# Refining a minibinder against an Rrf2 family transcriptional regulator

The target is an Rrf2 family transcriptional regulator from the Terrabacteria group.

Target sequence: MQLTRRAEYAIRTMLDIASNLDDQPLMSKEIAARQDIPPNFLIQIVPELRSAGLIHTVRGSGGGIYLTKKPSEITLRYIVEAIEGPIALNQCLIGDASCERKPRCPVHEVWALAQKQMLAVLEATTLAGLVDQSQSGKKASKTSAPTDVAGKINNEVELEV

Starting binder sequence: PTEEEEEEYEEAEELAEKIYDEVRALDIDDEDEYNEARDKIVEKYAEENEDAIWVYIYYVASEAQ

This is the structural model for those sequences.
């Protein structure tokens, strides 16, 4: 399974909006420029995101794009399924898909479990979490320690002689 | 917005409305052929004014209800 370019660009679009909330309404031209998105993809993506209830659009010289929900309420699963429809790892998992081998197929349940785990990760991943990670969510563990208040970076690696 | 920025938007809007009308007139069932024809229409008007694309996006989004 591979996400389409349309899904990839939709995720970039939503992340860009969530990263620039204070500048709303955002112009689609500027989103495309910042995220390196071809305009023809936005022709399809923006209406789909609006139809899914993820954004509002306003026409006019003072118009643009607004986020409709808090970033904490928007999951990666929500965005991907708005563009792609229901996610499936294998054809035998699609809707009422009946693989002729399903009653005798030892791998069907493996695919179902793998898909469930993948969807759980996508469902747990919110735009708010991704934005926090990129802006200020420095991990306590490594290179960007919380003590870097003076712009100082602790790049300590246990050194050995 | 400046008076010049509003005039530029209105020029792009006029072209975006033409794009919208021509795309609505397409009678193509195949999705890939439809998208290709739409993209050609968009490109034609974008050669005249590139901003027509960006205004057209809002037309599709708000008129598709």
């Amino acid at each position: 399974m591979q996400l389409t370019r349309r899904a990839e660009y939709a995720i970039r679009t939503m992340l860009d909006i969530a990263s620039n909330l204070d500048d709303q309404p955002l112009m689609s031209k500027e989103i495309a420029a910042r995220q390196d998105i071809p305009p023809n993809f936005l022709i399809q993506i923006v209406p789909e995101l609006r139809s899914a209830g993820l954004i509002h659009t306003v026409r006019g010289s003072g118009g643009g794009i607004y986020l409709t929900k808090k970033p904490s309420e928007i999951t990666l699963r929500y965005i991907v399924e708005a563009i792609e429809g229901p996610i499936a790892l294998n054809q035998c998992l699609i809707g009422d898909a009946s693989c002729e081998r399903k009653p005798r197929c030892p791998v069907h349940e493996v695919w179902a479990l793998a898909q469930k785990q993948m969807l759980a990760v996508l469902e747990a991943t919110t735009l708010a979490g991704l934005v926090d990670q990129s802006q200020s969510g420095k991990k306590a563990s490594k290179t960007s320690a919380p003590t870097d208040v003076a712009g100082k970076i602790n790049n300590e690696v246990e050194l050995e002689v | 917005p400046t008076e010049e920025e509003e005039e530029e938007y209105e020029e792009a809007e006029e072209l975006a409305e033409k794009i919208y009308d021509e795309v609505r007139a397409l009678d193509i069932d195949d999705e890939d052929e439809y998208n290709e024809a739409r993209d050609k229409i968009v490109e034609k008007y974008a050669e005249e004014n590139e901003d027509a694309i960006w205004v057209y996006i809002y037309y599709v989004a708000s008129e598709a209800q």

Every structure and binding outcome described here is computed, not measured.

## Step 1: R38M+Y59F

R38M+Y59F is predicted to bind worse than the starting sequence, which remains the parent. In the binder's second helix, R38 rests against target I43, whereas methionine only brushes I43 and Q44. In the third helix, F59 keeps the tyrosine's contact with target R59, but binder A61 loses touch with target P47. Either replacement could be responsible.

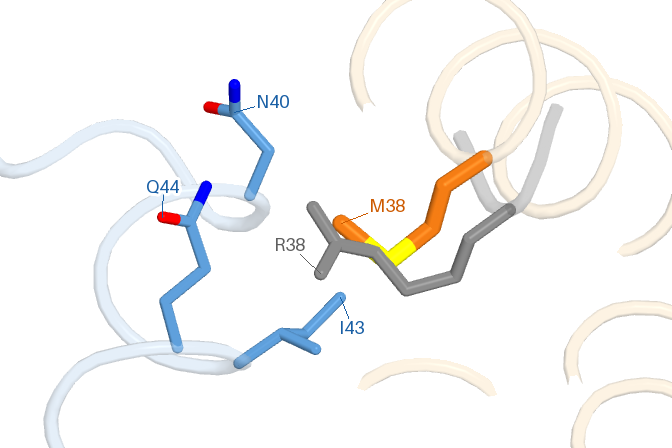
R38M near target N40, I43 and Q44, with the old side chain gray, the new one orange and target residues blue. Here and below, any dashes link polar atoms that lie close in one sampled model; only those that persist from model to model count as bonds in the text.

## Step 2: S62E

S62E scores above the parent sequence and is carried forward. The serine, in the third helix, hardly reaches target R50 and R59. Glutamate lies against R59 and forms a salt bridge with it, while binder Y59 gains a hydrogen bond to the same arginine. A longer side chain of complementary charge probably explains the gain.

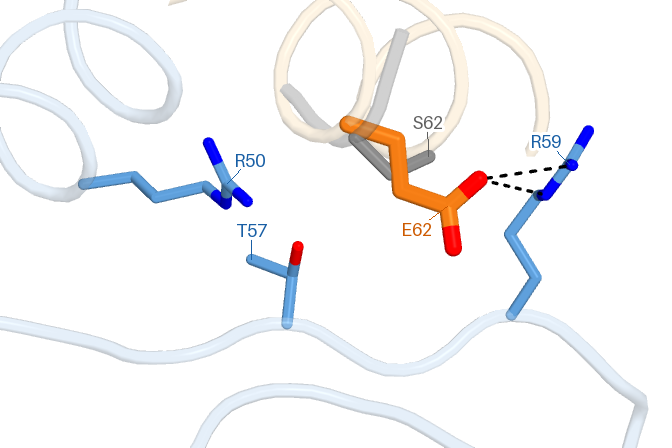
S62E with target R50, T57 and R59.

## Step 3: W54Y

With W54Y, the design is predicted to bind better, and the replacement is kept. Both aromatic side chains sit on the third helix and cover target S28, K29, A32 and P39. The smaller ring may fit more comfortably, but the unchanged contacts offer no clear explanation.

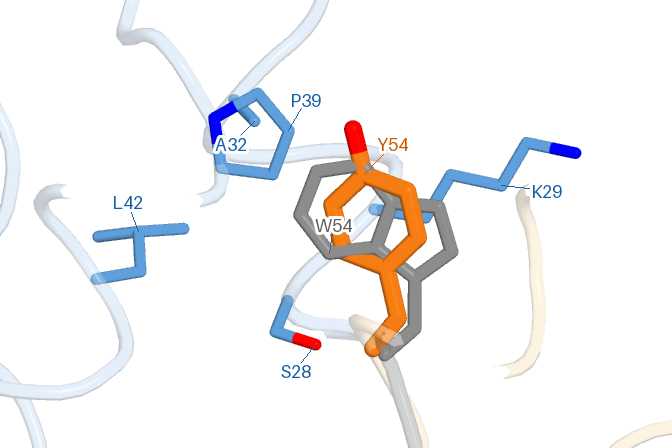
W54Y among target S28, K29, A32, P39 and L42.

## Step 4: Y59E

Y59E scores far below the parent sequence and is discarded. The tyrosine lies along target R59, and with glutamate the complex can no longer be modelled reliably. Although an acid beside an arginine looks attractive, this position may depend more on nonpolar contact with the arginine's long side chain.

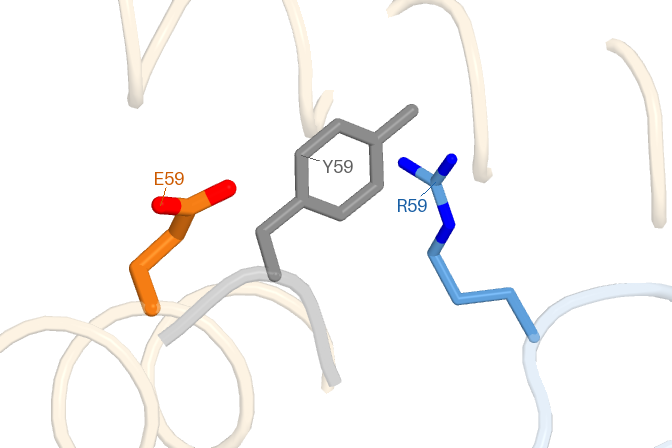
Y59E near target R59, with the variant overlaid on the parent's pose.

## Step 5: E6R+Y59F

E6R+Y59F scores level with the parent sequence and is not adopted. Position 6, in the first helix, only grazes target S61 with either charge. F59 still meets target R59, suggesting that the tyrosine's hydroxyl is dispensable. Binder Y58 loses its contact with R59, and binder A64 its backbone hydrogen bond to target R50, at no evident net cost.

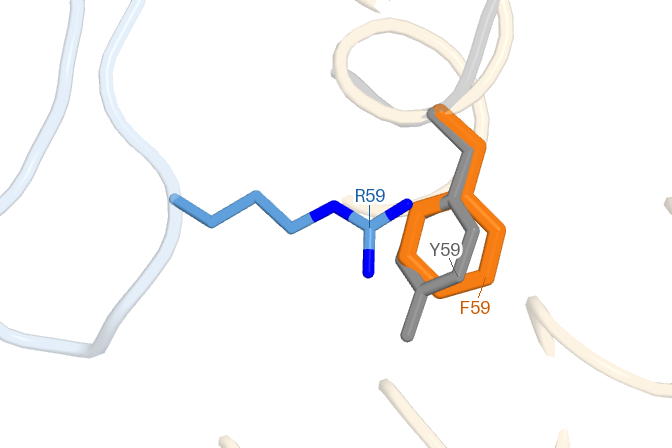
Y59F beside target R59.

## Step 6: E6F

E6F is predicted to bind much worse, so the parent sequence stays. The glutamate's faint contact with target S61 disappears, which is too little to explain the drop. Since arginine was tolerated in step 5, this part of the first helix may simply prefer a polar side chain.

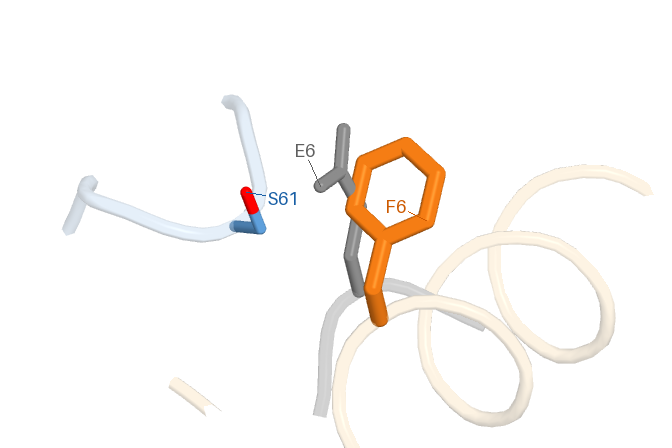
E6F near target S61.

## Step 7: R38S+E62Y

The pair R38S+E62Y scores below the parent sequence and is dropped. Binder S38 no longer reaches target I43. Binder Y62 gives up the salt bridge to target R59 and only skims R50 and R59. Losing that charge pair is a plausible cause, given step 2, but the two replacements are not separated here.

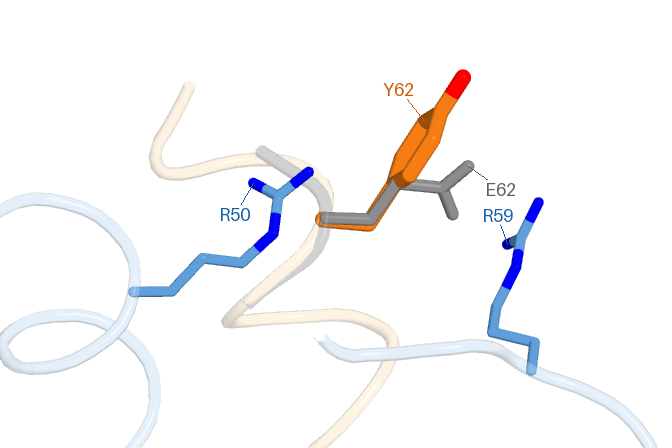
E62Y with target R50 and R59.

## Step 8: Y9N

Y9N falls far below the parent sequence in score and is rejected. From the first helix, Y9 covers G60 and S61 in a target loop and hydrogen bonds to the G60 backbone. Asparagine retains only a glancing contact with S61. Binder P1 also loses S61, and binder A64 its bond to target R50. Glycine leaves its backbone exposed, and a large ring seems well suited to lie against it.

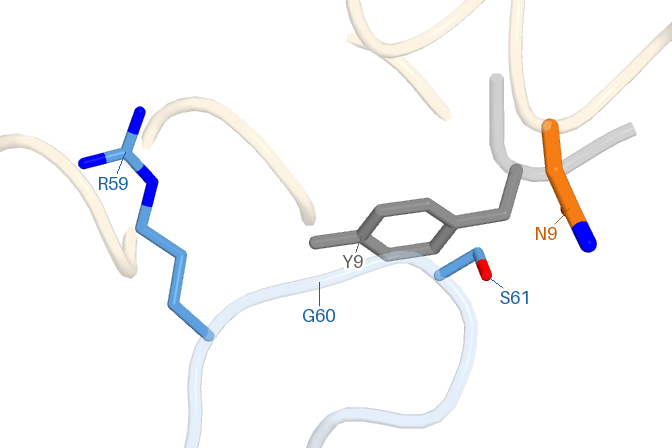
Y9N beside target R59, G60 and S61.

## Step 9: Y54D+Q65L

Predicted binding is much worse with Y54D+Q65L, and neither replacement is kept. Binder D54 contacts target M27 and hydrogen bonds to S28 and the K29 backbone, but leaves A32 and P39 uncovered. Binder I53 loses P39 too, and binder Y58 loses its hydrogen bonds to S28. At the binder's C terminus, L65 settles against target R50, which glutamine scarcely reached. The lost aromatic cover is the likelier cause, though it is not tested alone.

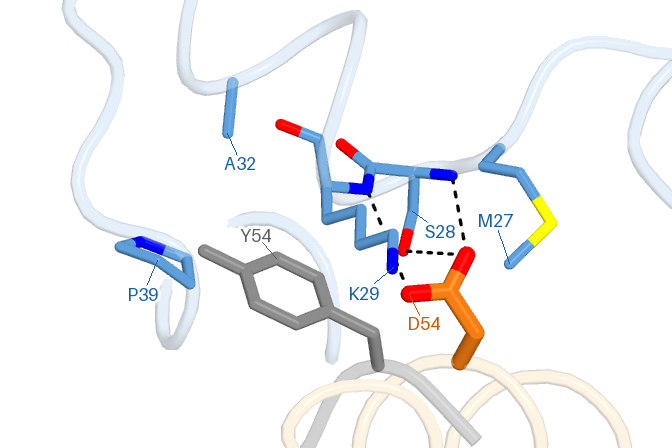
Y54D with target M27, S28, K29, A32 and P39.

## Step 10: P1S+R38T

P1S+R38T leaves predicted binding essentially unchanged, and the parent sequence is retained. The binder's N-terminal proline touches target S61 and its R38 touches target I43, while neither new residue holds a contact. Binder A64 also loses its bond to target R50. These contacts appear expendable, which casts doubt on position 38 as the cause in steps 1 and 7.

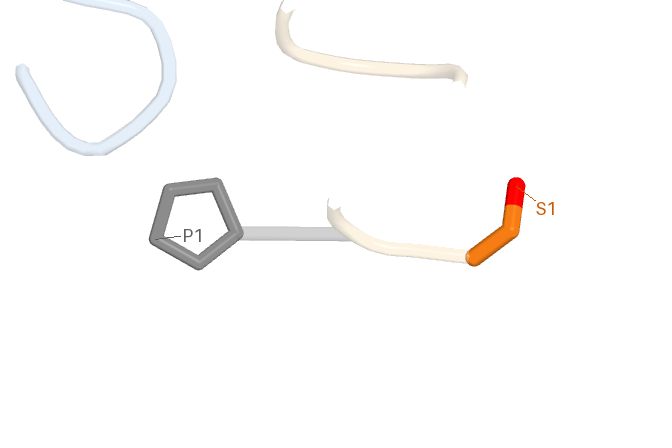
P1S, with the old binder overlaid on the new pose and no target residue close enough to draw.

## Step 11: N35T+Y59I

N35T+Y59I is predicted to bind better and becomes the parent sequence. In the second helix, T35 gives up the asparagine's marginal contact with target Q44. Binder I59 still leans on target R59, so a ring is not required there.

The surrounding interface shifts. Binder E17 gains a salt bridge to target R59, binder D39 hydrogen bonds to target N40, and binder I53 also meets N40. Meanwhile, binder V42, Y58 and A61 lose target I43, R59 and T57, respectively. This rearrangement may underlie the gain, which cannot be assigned to either replacement alone.

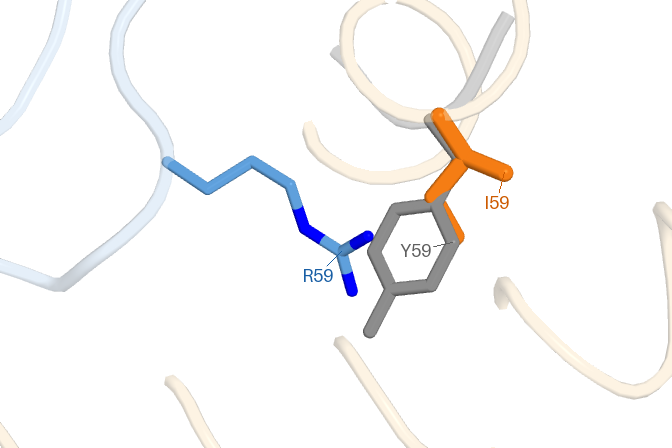
Y59I beside target R59.

## Step 12: D51E+I57P

D51E+I57P scores far below the parent sequence and is set aside. In the parent's third helix, D51 forms a salt bridge with target K29, and I57 nestles against target L42, I43 and V46. The variant yields no dependable binding geometry. Glutamate preserves the charge, whereas proline reduces nonpolar reach and tends to break helices, making I57P the stronger suspect.

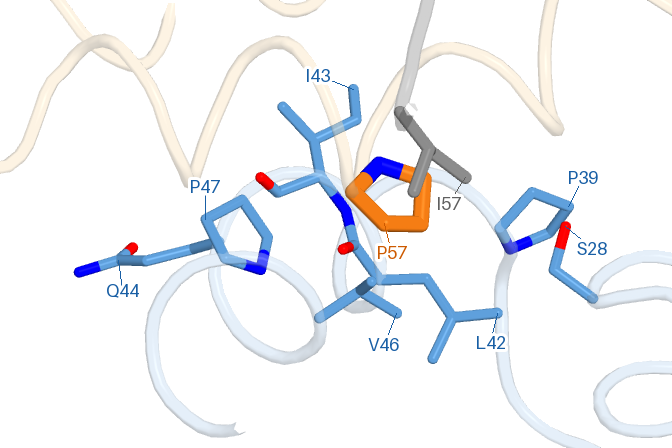
I57P near target L42, I43 and V46, with the variant overlaid on the parent's pose.

## Step 13: T35Y

T35Y is predicted to bind about as well as the parent sequence, so threonine stays. The tyrosine extends from the second helix to touch target Q44 and hydrogen bond with it, where threonine makes no lasting contact. A bond at the rim may add little because water can satisfy the same groups.

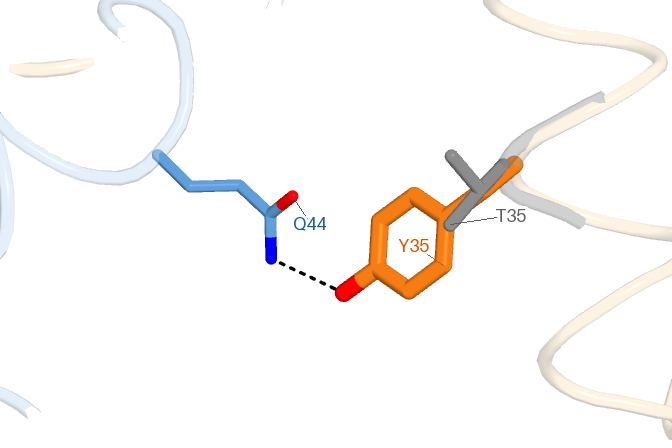
T35Y beside target Q44.

## Step 14: A61E

A61E is predicted to bind far worse and is not kept. The alanine, in the third helix, sits against target P47 and bonds to R50 through its backbone. Glutamate still meets P47 and adds a salt bridge to R50 and a hydrogen bond to T57, while binder D39 loses its bond to target N40. The added contacts do not account for the outcome. Confining a larger, charged group here may cost more than they return.

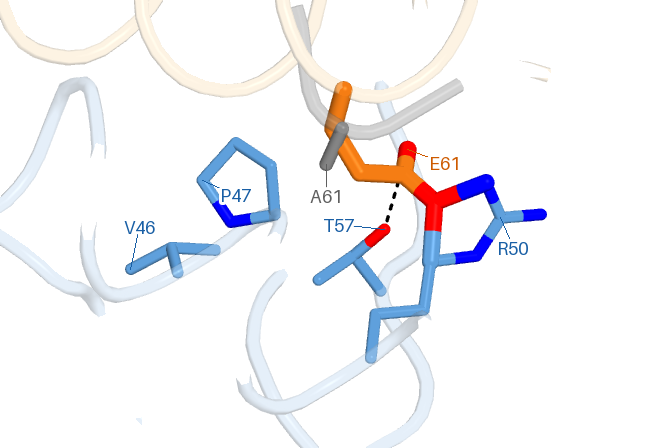
A61E among target V46, P47, R50 and T57.

## Step 15: I57W

A large drop in score accompanies I57W, and the parent sequence stands. Isoleucine fits the nonpolar patch of target L42, I43 and V46, but tryptophan leaves the binder's placement uncertain. The ring is probably too bulky, so shape seems to matter here as well as hydrophobicity.

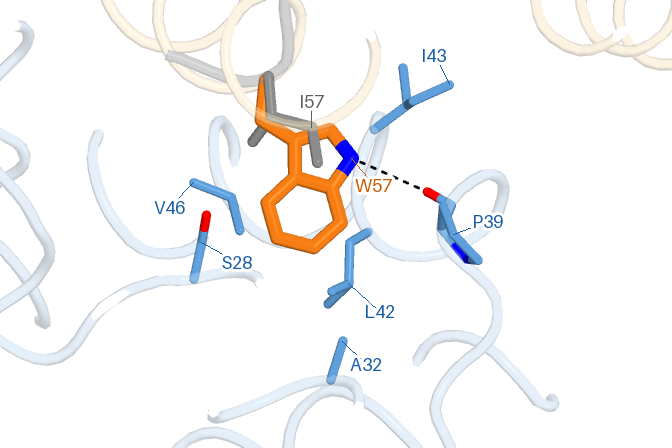
I57W near target P39, L42, I43 and V46.

## Step 16: A64L

A64L scores on a par with the parent sequence and is not carried forward. At the end of the third helix, alanine lightly touches target P47 and S51, while leucine makes fuller contact with P47. There seems to be room for a larger side chain, but little reward.

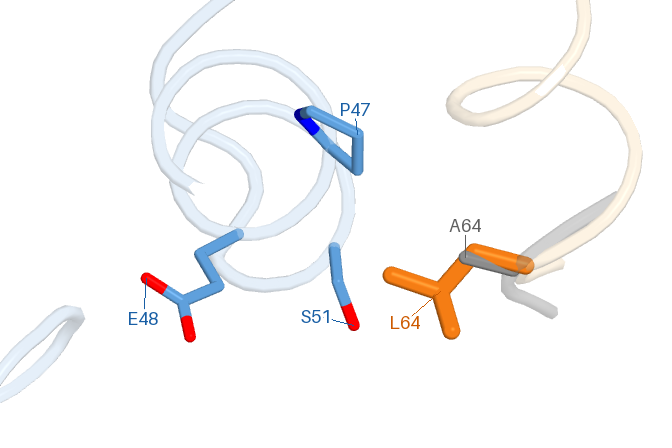
A64L with target P47, E48 and S51.

## Step 17: Q65D

Q65D makes no appreciable difference to predicted binding, so glutamine remains. Aspartate turns a slight contact with target R50 into a salt bridge. As the binder's last residue, it is probably too mobile and exposed for the pairing to count for much.

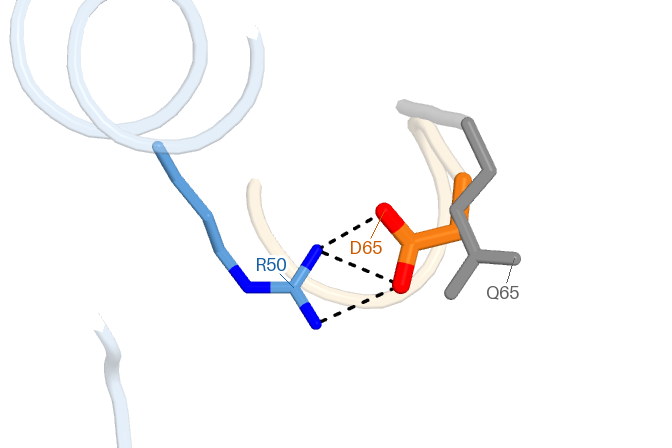
Q65D beside target R50.

## Step 18: Y58E

Y58E scores above the parent sequence and is adopted. The tyrosine, in the third helix, hydrogen bonds to the side chain and backbone of target S28 and touches target T57, G64 and I65. Glutamate instead lies against target R59 and hydrogen bonds to the G60 backbone.

Binder A61 regains target T57, binder E62 forms a backbone hydrogen bond to target R50, and binder A64 meets target P47, although binder E17 loses its salt bridge. Removing the ring may let the helix seat more closely while the acid holds the target loop.

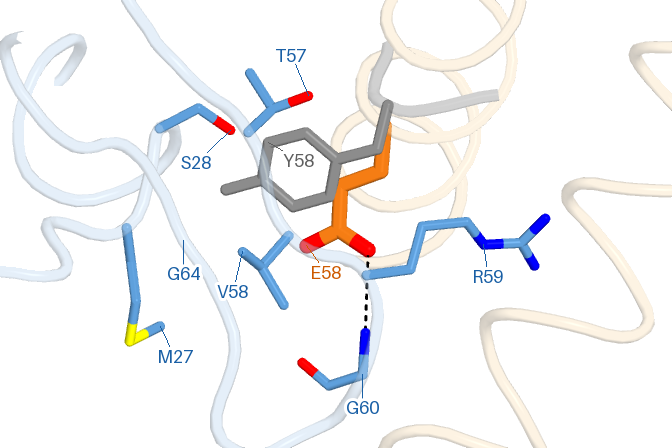
Y58E with target S28, T57, R59, G60 and G64.

## Step 19: Y9V

Y9V is predicted to bind worse than the parent sequence and is discarded. Valine loses the tyrosine's contact with target G60 and S61 and cannot make its hydrogen bond. Binder P1 again loses S61. Together with step 8, this suggests that a short side chain, polar or nonpolar, cannot span the gap to the loop.

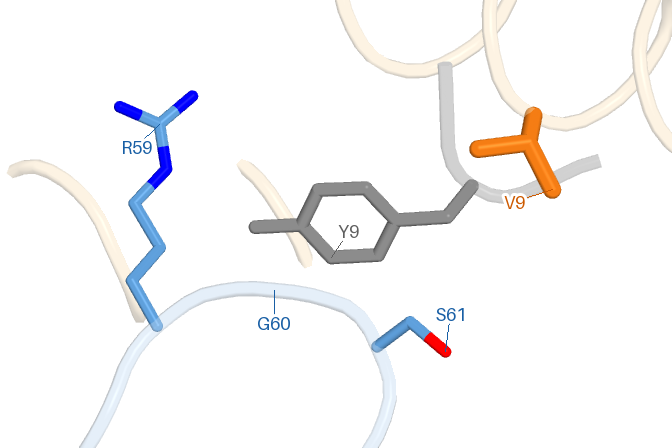
Y9V beside target R59, G60 and S61.

## The resulting design

The best design overall is the one from step 18, carrying N35T+W54Y+Y58E+Y59I+S62E. It is predicted to bind far better than the starting sequence, with a confidently modelled interface.

Final binder sequence: PTEEEEEEYEEAEELAEKIYDEVRALDIDDEDEYTEARDKIVEKYAEENEDAIYVYIEIVAEEAQ

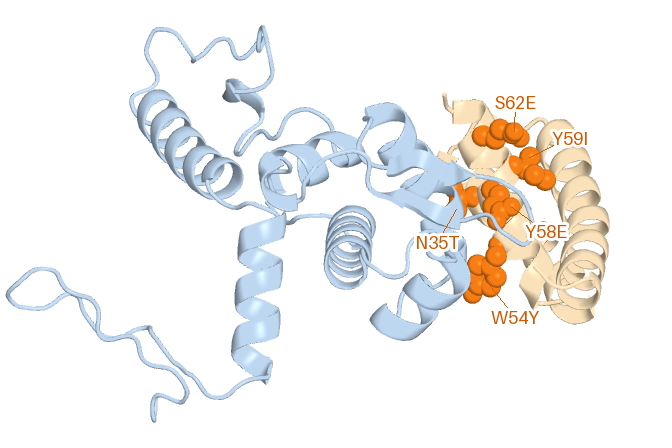
The final complex, with the target pale blue, the binder pale orange and side chains that differ from the start as orange spheres.

## What this target wants from a binder

The predictions favor an interface carried mainly by the binder's third helix. Position 57 suits a medium-sized aliphatic side chain, isoleucine, against target L42, I43 and V46. Position 54 suits an aromatic over target S28, K29 and P39, with tyrosine ahead of tryptophan. Alanine is favored at 61, beside target P47 and T57.

At the target's R59–S61 loop, the predictions favor glutamates at binder positions 58 and 62, one bonding to the G60 backbone and the other pairing with R59. Between them, position 59 suits a nonpolar or aromatic side chain. From the first helix, Y9 supplies both a ring and a hydrogen bond to the same loop.

The predictions argue against short side chains at binder position 9, phenylalanine at 6, glutamate at 59 or 61, and tryptophan at 57. Proline at 57 and the loss of the ring at 54 or the acid at 62 also look unfavorable, though each was tested only in a pair. Extra contacts at the binder's edges, at 35, 64 and 65, bring no clear predicted benefit.